The target is centractin, the actin-related protein of the dynactin complex, from the fungus Beauveria; the chain shown may be a single domain of it. The binder is a minibinder of 87 residues.

Target sequence: MTSSSADIRAGGSSDAISFQEYLDVTALLFEWGDSYDAKDWSRLRRIIAPTLYVDYSKIGKGIWETMPADDFIAMVSDADFLGDACVKTQHLLGASRWERISETEIIGHHQLRAAHQSRYEQTLLH

Starting binder sequence: MLKKIADDIWLLEYIDEEKGYYLVFIFREKDGKIKRIDFFQSILEGDATVIFKKLPDGKYKLNAITDDYIPVDVKKFIKEIKVELED

A model of the two together, with the target as the first chain:
Amino acid sequence: MTSSSADIRAGGSSDAISFQEYLDVTALLFEWGDSYDAKDWSRLRRIIAPTLYVDYSKIGKGIWETMPADDFIAMVSDADFLGDACVKTQHLLGASRWERISETEIIGHHQLRAAHQSRYEQTLLH
Amino acid sequence: MLKKIADDIWLLEYIDEEKGYYLVFIFREKDGKIKRIDFFQSILEGDATVIFKKLPDGKYKLNAITDDYIPVDVKKFIKEIKVELED
Repeated sequence: MTSSSADIRAGGSSDAISFQEYLDVTALLFEWGDSYDAKDWSRLRRIIAPTLYVDYSKIGKGIWETMPADDFIAMVSDADFLGDACVKTQHLLGASRWERISETEIIGHHQLRAAHQSRYEQTLLH
Repeated sequence: MLKKIADDIWLLEYIDEEKGYYLVFIFREKDGKIKRIDFFQSILEGDATVIFKKLPDGKYKLNAITDDYIPVDVKKFIKEIKVELED
């Protein structure tokens, strides 16, 4: 056991993330998907930064460069989005590739399989 | 393709090969009016890209999201189909 390995990682940038970072971001990734499915917005709020970059243009919403966390929660919890009690979802974030992009930033690339199920009666269609 | 599968039941299936998703709508009617819609969307191919950023307190937080799957806006889609079916 040598301290030089720890000094090398501490003294320079690394493309690899640490094991502790892997554990942390993997747990956060689960909290993200599961909070959506559970519609548990306080769980979601605990894992998001004060502002976010959000590109939901592919889901028919917008791109926000610096979206305040409260606005993000309001957007995803909207009754016309994930807050619709008639909609059940499951977000499976499967195979992952993690990559360091700076000393403070880790990017994750994840396979996503999602299911949406809903039921609407005539009175809810208006 | 919208298809009548029983007296009061219509099925609409749609596959978006470009975006990799599969949609099923089941419409139940009575007296020529749609009374219920069940919807399923399965994402056959999709990706998510996220950035976790370490904040000054030393904890990582979700700081960027790009989702590469497209959920159908079910209420908008039903509204568009309802216009066609009512005529």

Every structure and every binding outcome described here was computed by a model; none was measured in a laboratory.

## F52V

The first mutant changed F52, on strand 5 of the binder. In the template, which was the starting design, its ring lay against V25, L28 and W98 of the target, while its backbone paired with that of target I106. The substitution exchanged an aromatic ring for a short, branched aliphatic side chain.

F52V probably makes no difference to binding, and the template was kept. V52 still met V25, L28 and W98, and the backbone pairing with I106 survived. Nearby, binder V50 gained contact with W98 and L62 with L28. The likely reason is that this greasy patch accepts a smaller hydrophobic group when neighbours help to cover it.

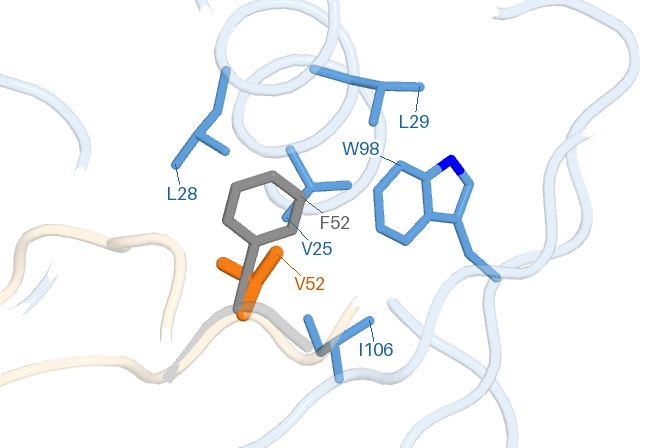
The F52V substitution, with the old side chain in gray, the new one in orange and target residues V25, L28, L29, W98 and I106 in blue. Only one of the repeated predictions is pictured each time, with dashes for its possible hydrogen bonds; the discussion ignores those that don't recur across predictions.

## N63Q

N63 sits on strand 6 of the binder. Its side chain hydrogen-bonded to the backbone of target T51 and touched A49, and its own backbone paired with that of Y53. Glutamine keeps the amide but places it one carbon further out.

It is N63Q whose consequences for binding are reported here: binding is predicted to hold. The template did not change. Q63 kept the contact with A49 and the backbone pairing with Y53, but lost the hydrogen bond to T51. The salt bridge between binder D68 and target K58 also disappeared. The side-chain hydrogen bond apparently contributed little, perhaps because the backbone pairing held the strand in place.

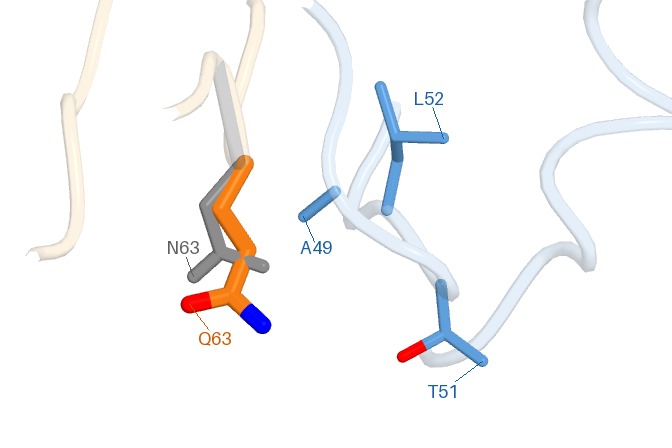
The N63Q substitution beside target residues A49, T51 and L52.

## F40L

F40, on strand 4 of the binder, rested its ring on target Q117. Leucine is also hydrophobic, but smaller and not aromatic.

F40L is expected to leave binding as is, so the template stayed in place. L40 remained against Q117, although the hydrogen bond from the backbone of binder G46 to target R113 was lost. Contact with the side chain of a glutamine probably does not require an aromatic ring.

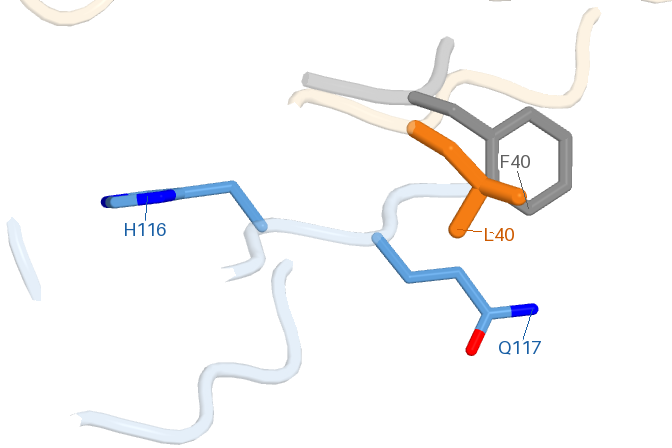
The F40L substitution, with target residues H116 and Q117.

## F52Y

This mutant returned to F52, whose ring met V25, L28 and W98 of the target. Tyrosine keeps the ring and adds a hydroxyl group.

F52Y makes predicted binding no different, and F52 was retained. Y52 held all the earlier contacts, added I106 and H110, and formed a hydrogen bond to H110. The extra polar contact brought no predicted gain. One plausible reason is that the hydroxyl paid a cost in leaving water that offset its new bond.

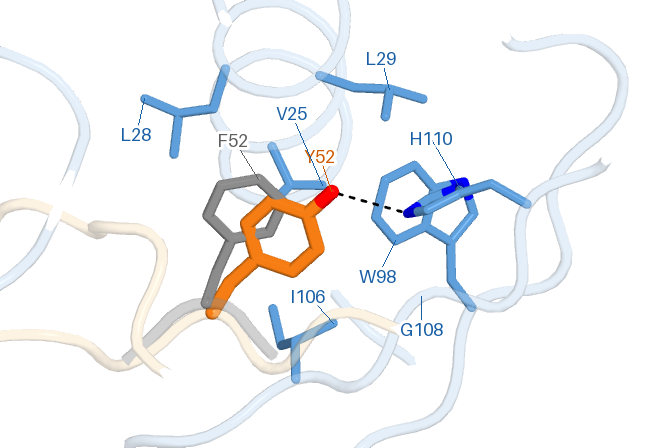
The F52Y substitution among target residues V25, L28, L29, W98, I106, G108 and H110.

## R36Q

R36, on binder strand 4, lay against R119 and E121 of the target. One neighbour shared its positive charge and the other carried the opposite charge. Glutamine is polar but neutral.

R36Q probably makes no difference to binding, and the template stood. Q36 still touched R119 but no longer reached E121. Relief from the like charge of R119 may have been balanced by the loss of the favourable neighbour E121.

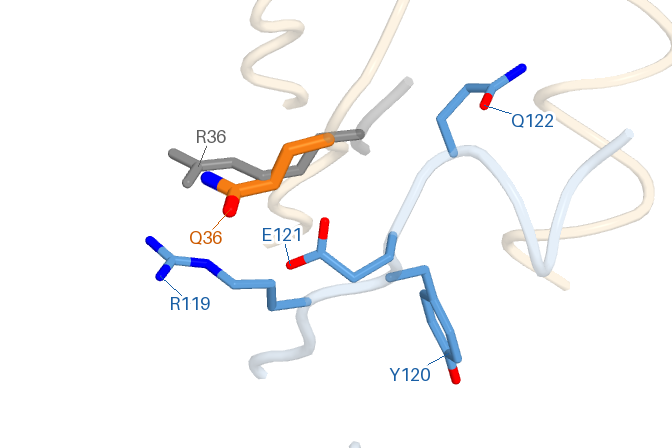
The R36Q substitution near target residues R119, Y120, E121 and Q122.

## K53I

K53, on binder strand 5, lay alongside target E105. Isoleucine removed the positive charge and left a branched hydrophobic side chain.

It is K53I whose consequences for binding are reported here: binding holds, according to the model, and the template was unchanged. I53 still rested on E105. The lysine had touched the glutamate without forming a clear salt bridge, which may be why losing its charge cost so little.

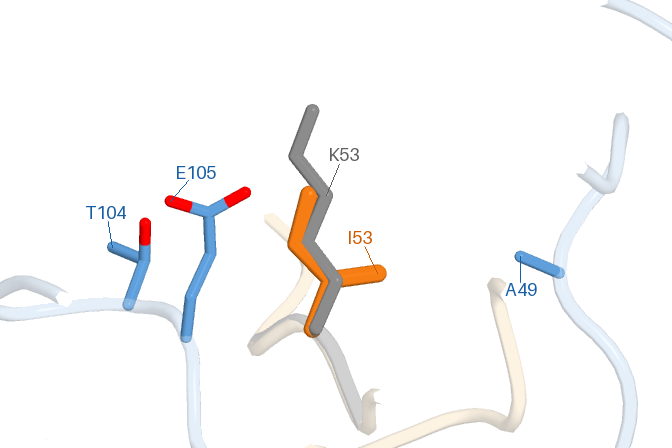
The K53I substitution, with target residues A49, T104 and E105.

## K82Q

K82 lies on the binder's helix, at the margin of the interface, where it only grazed target H126. Glutamine is shorter and uncharged.

K82Q is expected to leave binding as is, and lysine was kept. Q82 made an equally slight contact, now with L125. A side chain with so little hold on the target probably had little to lose.

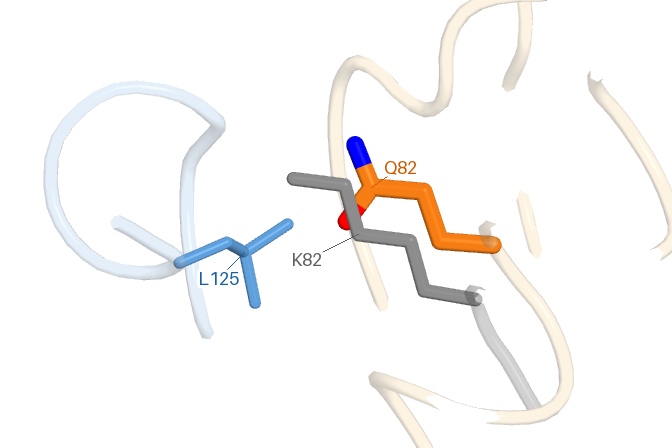
The K82Q substitution, with the old binder laid onto the new pose, and target residue L125.

## P71L

P71 sits in the loop between strand 6 and the helix of the binder, where it lay against target I59. Leucine replaced the rigid proline ring with a longer, flexible aliphatic side chain.

P71L makes predicted binding stronger, and L71 was carried forward into a new template. The leucine kept I59 and also reached H116. Binder D67 gained a backbone pairing with target D55, while the G46 backbone bond to R113 was lost. The wider hydrophobic contact is a likely reason for the improvement, though the new pairing at D67 may have contributed.

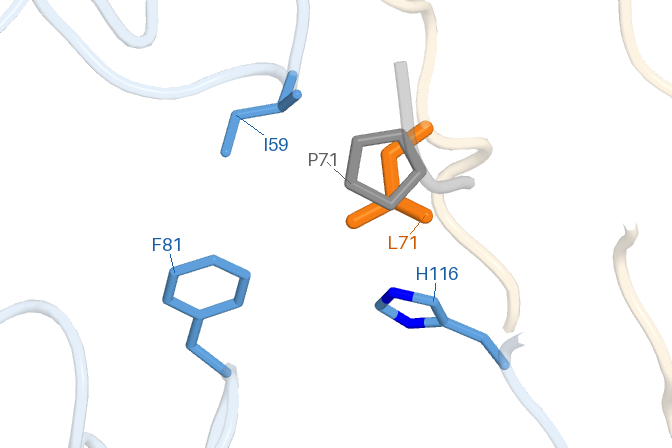
The P71L substitution beside target residues I59, F81 and H116.

## N63A

On the template now carrying L71, N63 again touched A49, hydrogen-bonded through its side chain to the backbone of T51, and paired through its backbone with Y53. Alanine removed the amide altogether.

N63A probably makes no difference to binding, and asparagine stayed. Only the backbone pairing with Y53 remained. As with glutamine, the hydrogen bond to T51 was lost without a predicted penalty, which suggests that the backbone matters more here than the side chain.

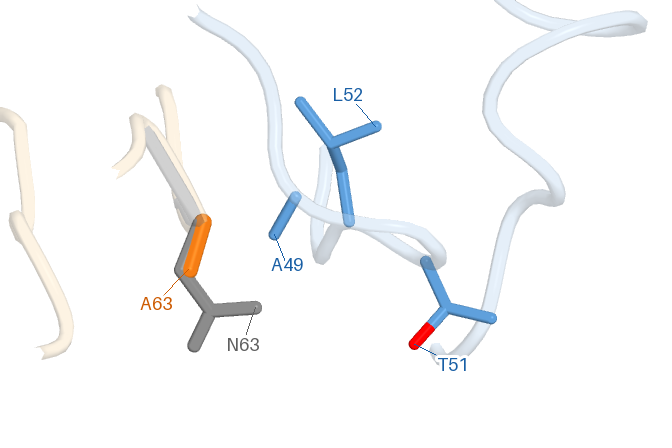
The N63A substitution, with target residues A49, T51 and L52.

## D47S

D47, on binder strand 5, made only light contact with H110, Q111 and L112 of the target. Serine is smaller and lacks the negative charge.

It is D47S whose consequences for binding are reported here: the prediction is that binding holds. The template was kept. S47 brushed H110 and L112 but not Q111, and binder F40 lost a contact with target A115. The aspartate had no charged partner on the target, so its charge was probably of little use.

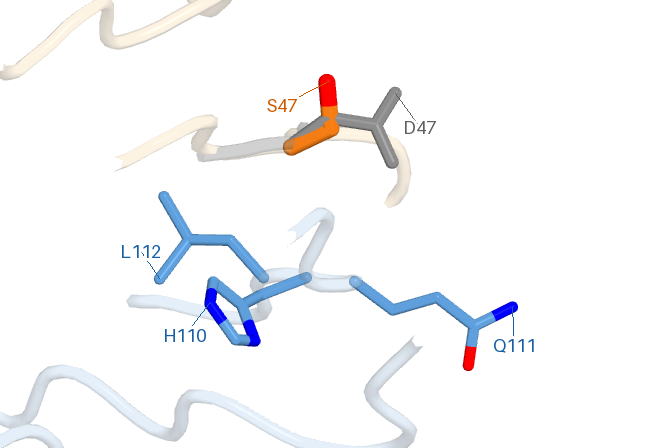
The D47S substitution near target residues H110, Q111 and L112.

## L62A

L62, on binder strand 6, lay against W32 and I48 of the target, and its backbone paired with those of I47 and A49. Alanine trimmed most of the side chain away.

L62A is expected to leave binding as is, and leucine remained in the template. A62 kept the backbone pairings and the contact with I48 but lost W32. Elsewhere, binder I65 gained contact with L52 and D68 with K58. These neighbouring contacts may have made up for the lost bulk.

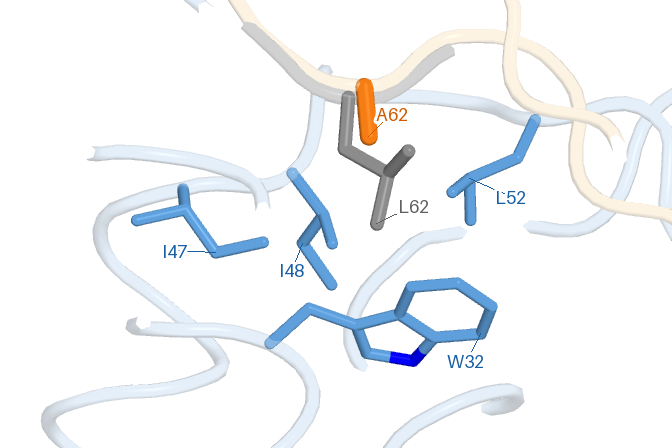
The L62A substitution among target residues W32, I47, I48 and L52.

## S42A

S42, on binder strand 4, merely skimmed target A114. Alanine differs from serine only by the missing hydroxyl group.

S42A makes predicted binding weaker, and the mutant was discarded. The backbone of A42 now paired with H116, and that of F40 with S118, partners that had belonged to Q41 and F39 in the starting design. K35 lost its backbone pairing with Q122, R36 its contact with R119, and D38 its salt bridge with R119. This altered pairing of the strand probably explains the loss, but why so small a change should cause it is not clear from the contacts.

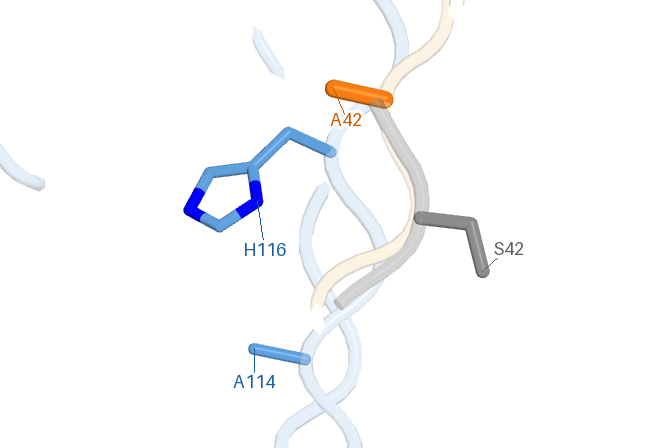
The S42A substitution, with target residues A114 and H116.

## N63S

This mutant placed serine at N63, whose side chain bonded to the backbone of T51 and touched A49. Serine is smaller but still polar.

N63S probably makes no difference to binding, and the template was unchanged. S63 kept the backbone pairing with Y53 and lost both side-chain contacts. Three different replacements had now given up the T51 bond at no predicted cost, so that bond is probably dispensable.

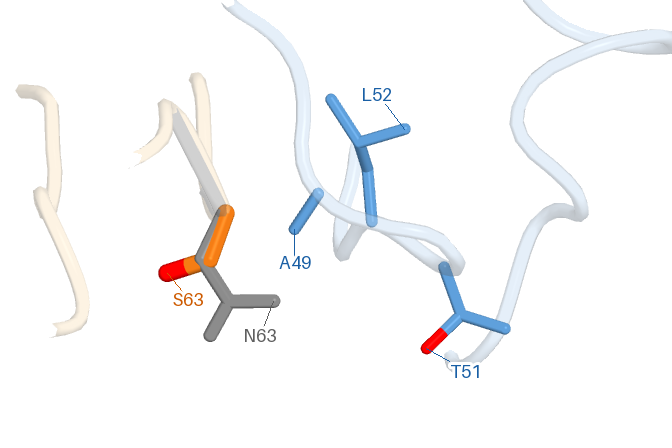
The N63S substitution beside target residues A49, T51 and L52.

## L71V

L71, the loop residue carried by the template, met I59 and H116 of the target. Valine is one carbon shorter.

It is L71V whose consequences for binding are reported here: binding holds in the prediction, and leucine stayed. V71 touched the same two residues. Either aliphatic side chain is apparently large enough to span them.

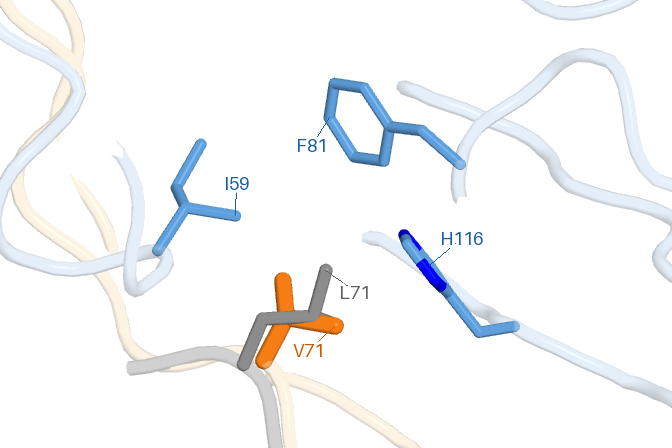
The L71V substitution, with target residues I59, F81 and H116.

## Y60G

Y60, on binder strand 6, hydrogen-bonded to target E21 and lay against both E21 and I106. Glycine removed the entire side chain.

Y60G is expected to leave binding as is, and tyrosine was kept. G60 retained only a faint contact with L28. The listed contacts do not explain why so large a loss went unpunished; perhaps the tyrosine's bond, like others at polar surfaces, merely replaced one with water.

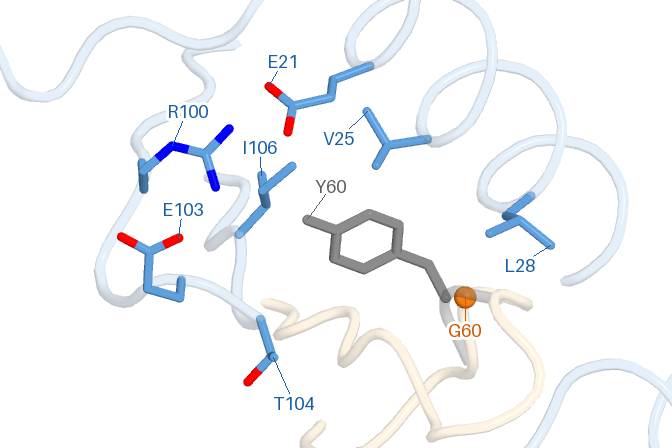
The Y60G substitution near target residues E21, V25, L28, R100, E103, T104 and I106.

## A48V

A48, on binder strand 5, touched target W32, and its backbone paired with that of H110. Valine added two methyl groups.

A48V makes predicted binding stronger, and V48 joined L71 in a new template. V48 kept W32 and the pairing with H110, and also reached L93 and L112. Binder I34 gained contact with L125, while D67 lost its hydrogen bond to Y56. The likely reason is that the added bulk covered more of a hydrophobic patch.

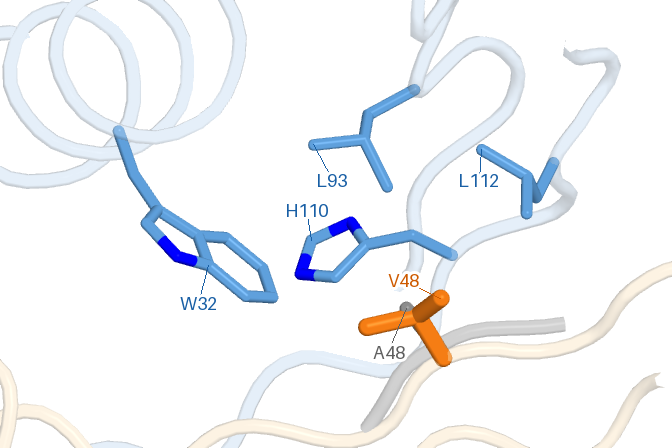
The A48V substitution among target residues W32, L93, H110 and L112.

## K82Y

In the current template, the side chain of helix residue K82 hydrogen-bonded to the backbone of target L125. Tyrosine exchanged the charged chain for an aromatic ring.

K82Y probably makes no difference to binding, and lysine was retained. Y82 lay against L125 instead of hydrogen-bonding to it, and binder I34 lost its contact with the same residue. One hydrophobic contact was probably traded for another, along with the polar bond.

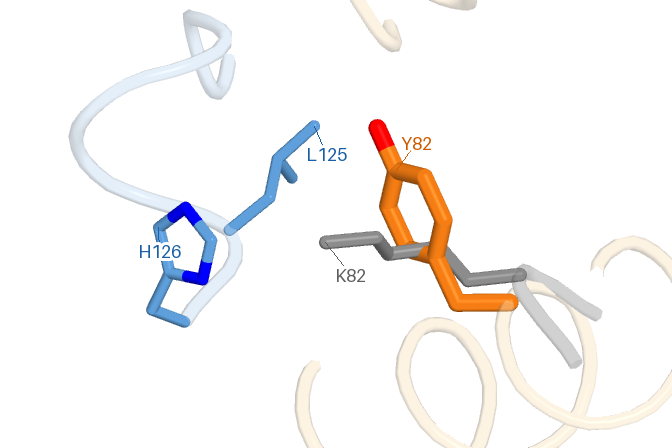
The K82Y substitution, with target residues L125 and H126.

## I43T

I43, on binder strand 4, rested on target A114 and paired with it through the backbone. Threonine has a similar branched shape, but a hydroxyl group takes the place of part of the hydrocarbon.

It is I43T whose consequences for binding are reported here: binding is predicted to worsen, and isoleucine was kept. T43 preserved the backbone pairing and added a side-chain hydrogen bond to the backbone of A114, but the hydrophobic contact was gone. That loss probably outweighed the new bond.

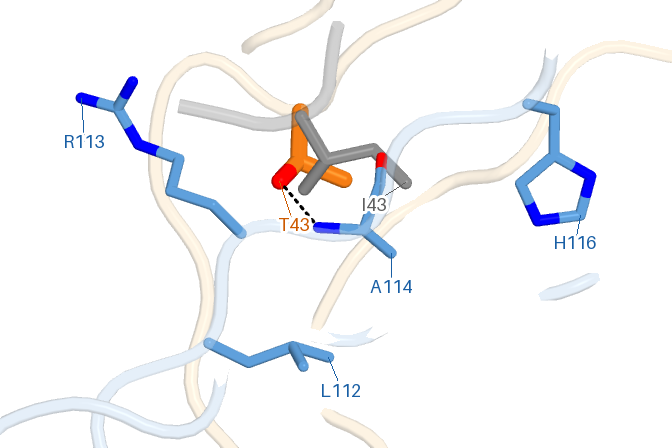
The I43T substitution beside target residues L112, R113, A114 and H116.

## L62I

L62 lay against W32, I47 and I48 of the target, with its backbone paired to I47 and A49. Isoleucine has the same number of carbons, branched closer to the backbone.

L62I is expected to leave binding as is, and leucine remained. I62 kept W32, I48 and both pairings but lost I47. Around it, V50 exchanged G108 for H110, F52 gained L29, and I51 lost E105. With hydrophobicity and size preserved, little net change is unsurprising.

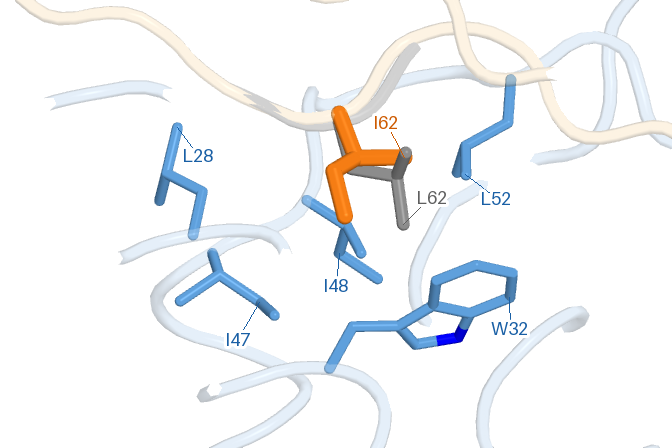
The L62I substitution, with target residues L28, W32, I47, I48 and L52.

## The final design

The best design was the template carrying P71L + A48V. It was predicted to bind far better than the starting design, and its modelled interface was a confident one.

Final binder sequence: MLKKIADDIWLLEYIDEEKGYYLVFIFREKDGKIKRIDFFQSILEGDVTVIFKKLPDGKYKLNAITDDYILVDVKKFIKEIKVELED

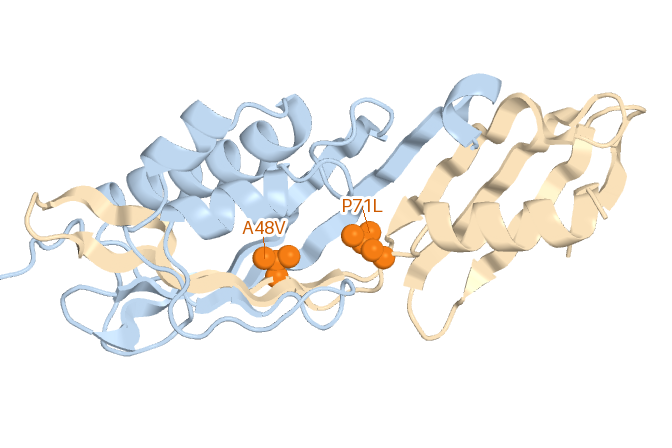
The whole final complex, with the target in pale blue, the binder in pale orange, and the side chains that differ from the start, V48 and L71, as orange spheres.

## What this target wants from a binder

The predictions favor a binder whose strands pair closely with the target's exposed strand edges, through the backbone, and whose side chains fill the hydrophobic ground between them. Strand 4 runs along A114 to Q122, strand 5 along T104 to L112, and strand 6 along I47 to D55.

Position 48 favors valine over alanine, because the larger side chain can reach W32, L93 and L112 together. Position 71 favors an aliphatic side chain that spans I59 and H116; leucine and valine were predicted to serve equally well, and leucine better than proline. Position 43 favors hydrophobic isoleucine against A114, and threonine's added hydrogen bond did not compensate for the change. Position 42 is best left as serine, although the reason is uncertain.

Other positions appear forgiving. At 52, phenylalanine, valine and tyrosine were predicted to perform alike, as were leucine, alanine and isoleucine at 62. At 63, losing the side-chain bond to T51 cost nothing in three mutants. Single replacements at 36, 40, 47, 53 and 60, and two at 82, also made no predicted difference. These positions may offer room to adjust other properties, though their changes were never combined.

What the predictions advise against is disturbing the pairing of strand 4, or giving up hydrophobic contact at its centre for a polar group. They also caution against counting hydrogen bonds as gains in themselves: new ones at 52 and 43 brought no predicted improvement. The salt bridges from D38 to R119 and from K75 to D80 and D84 fit the local charges, but neither was tested on its own, so their worth remains open.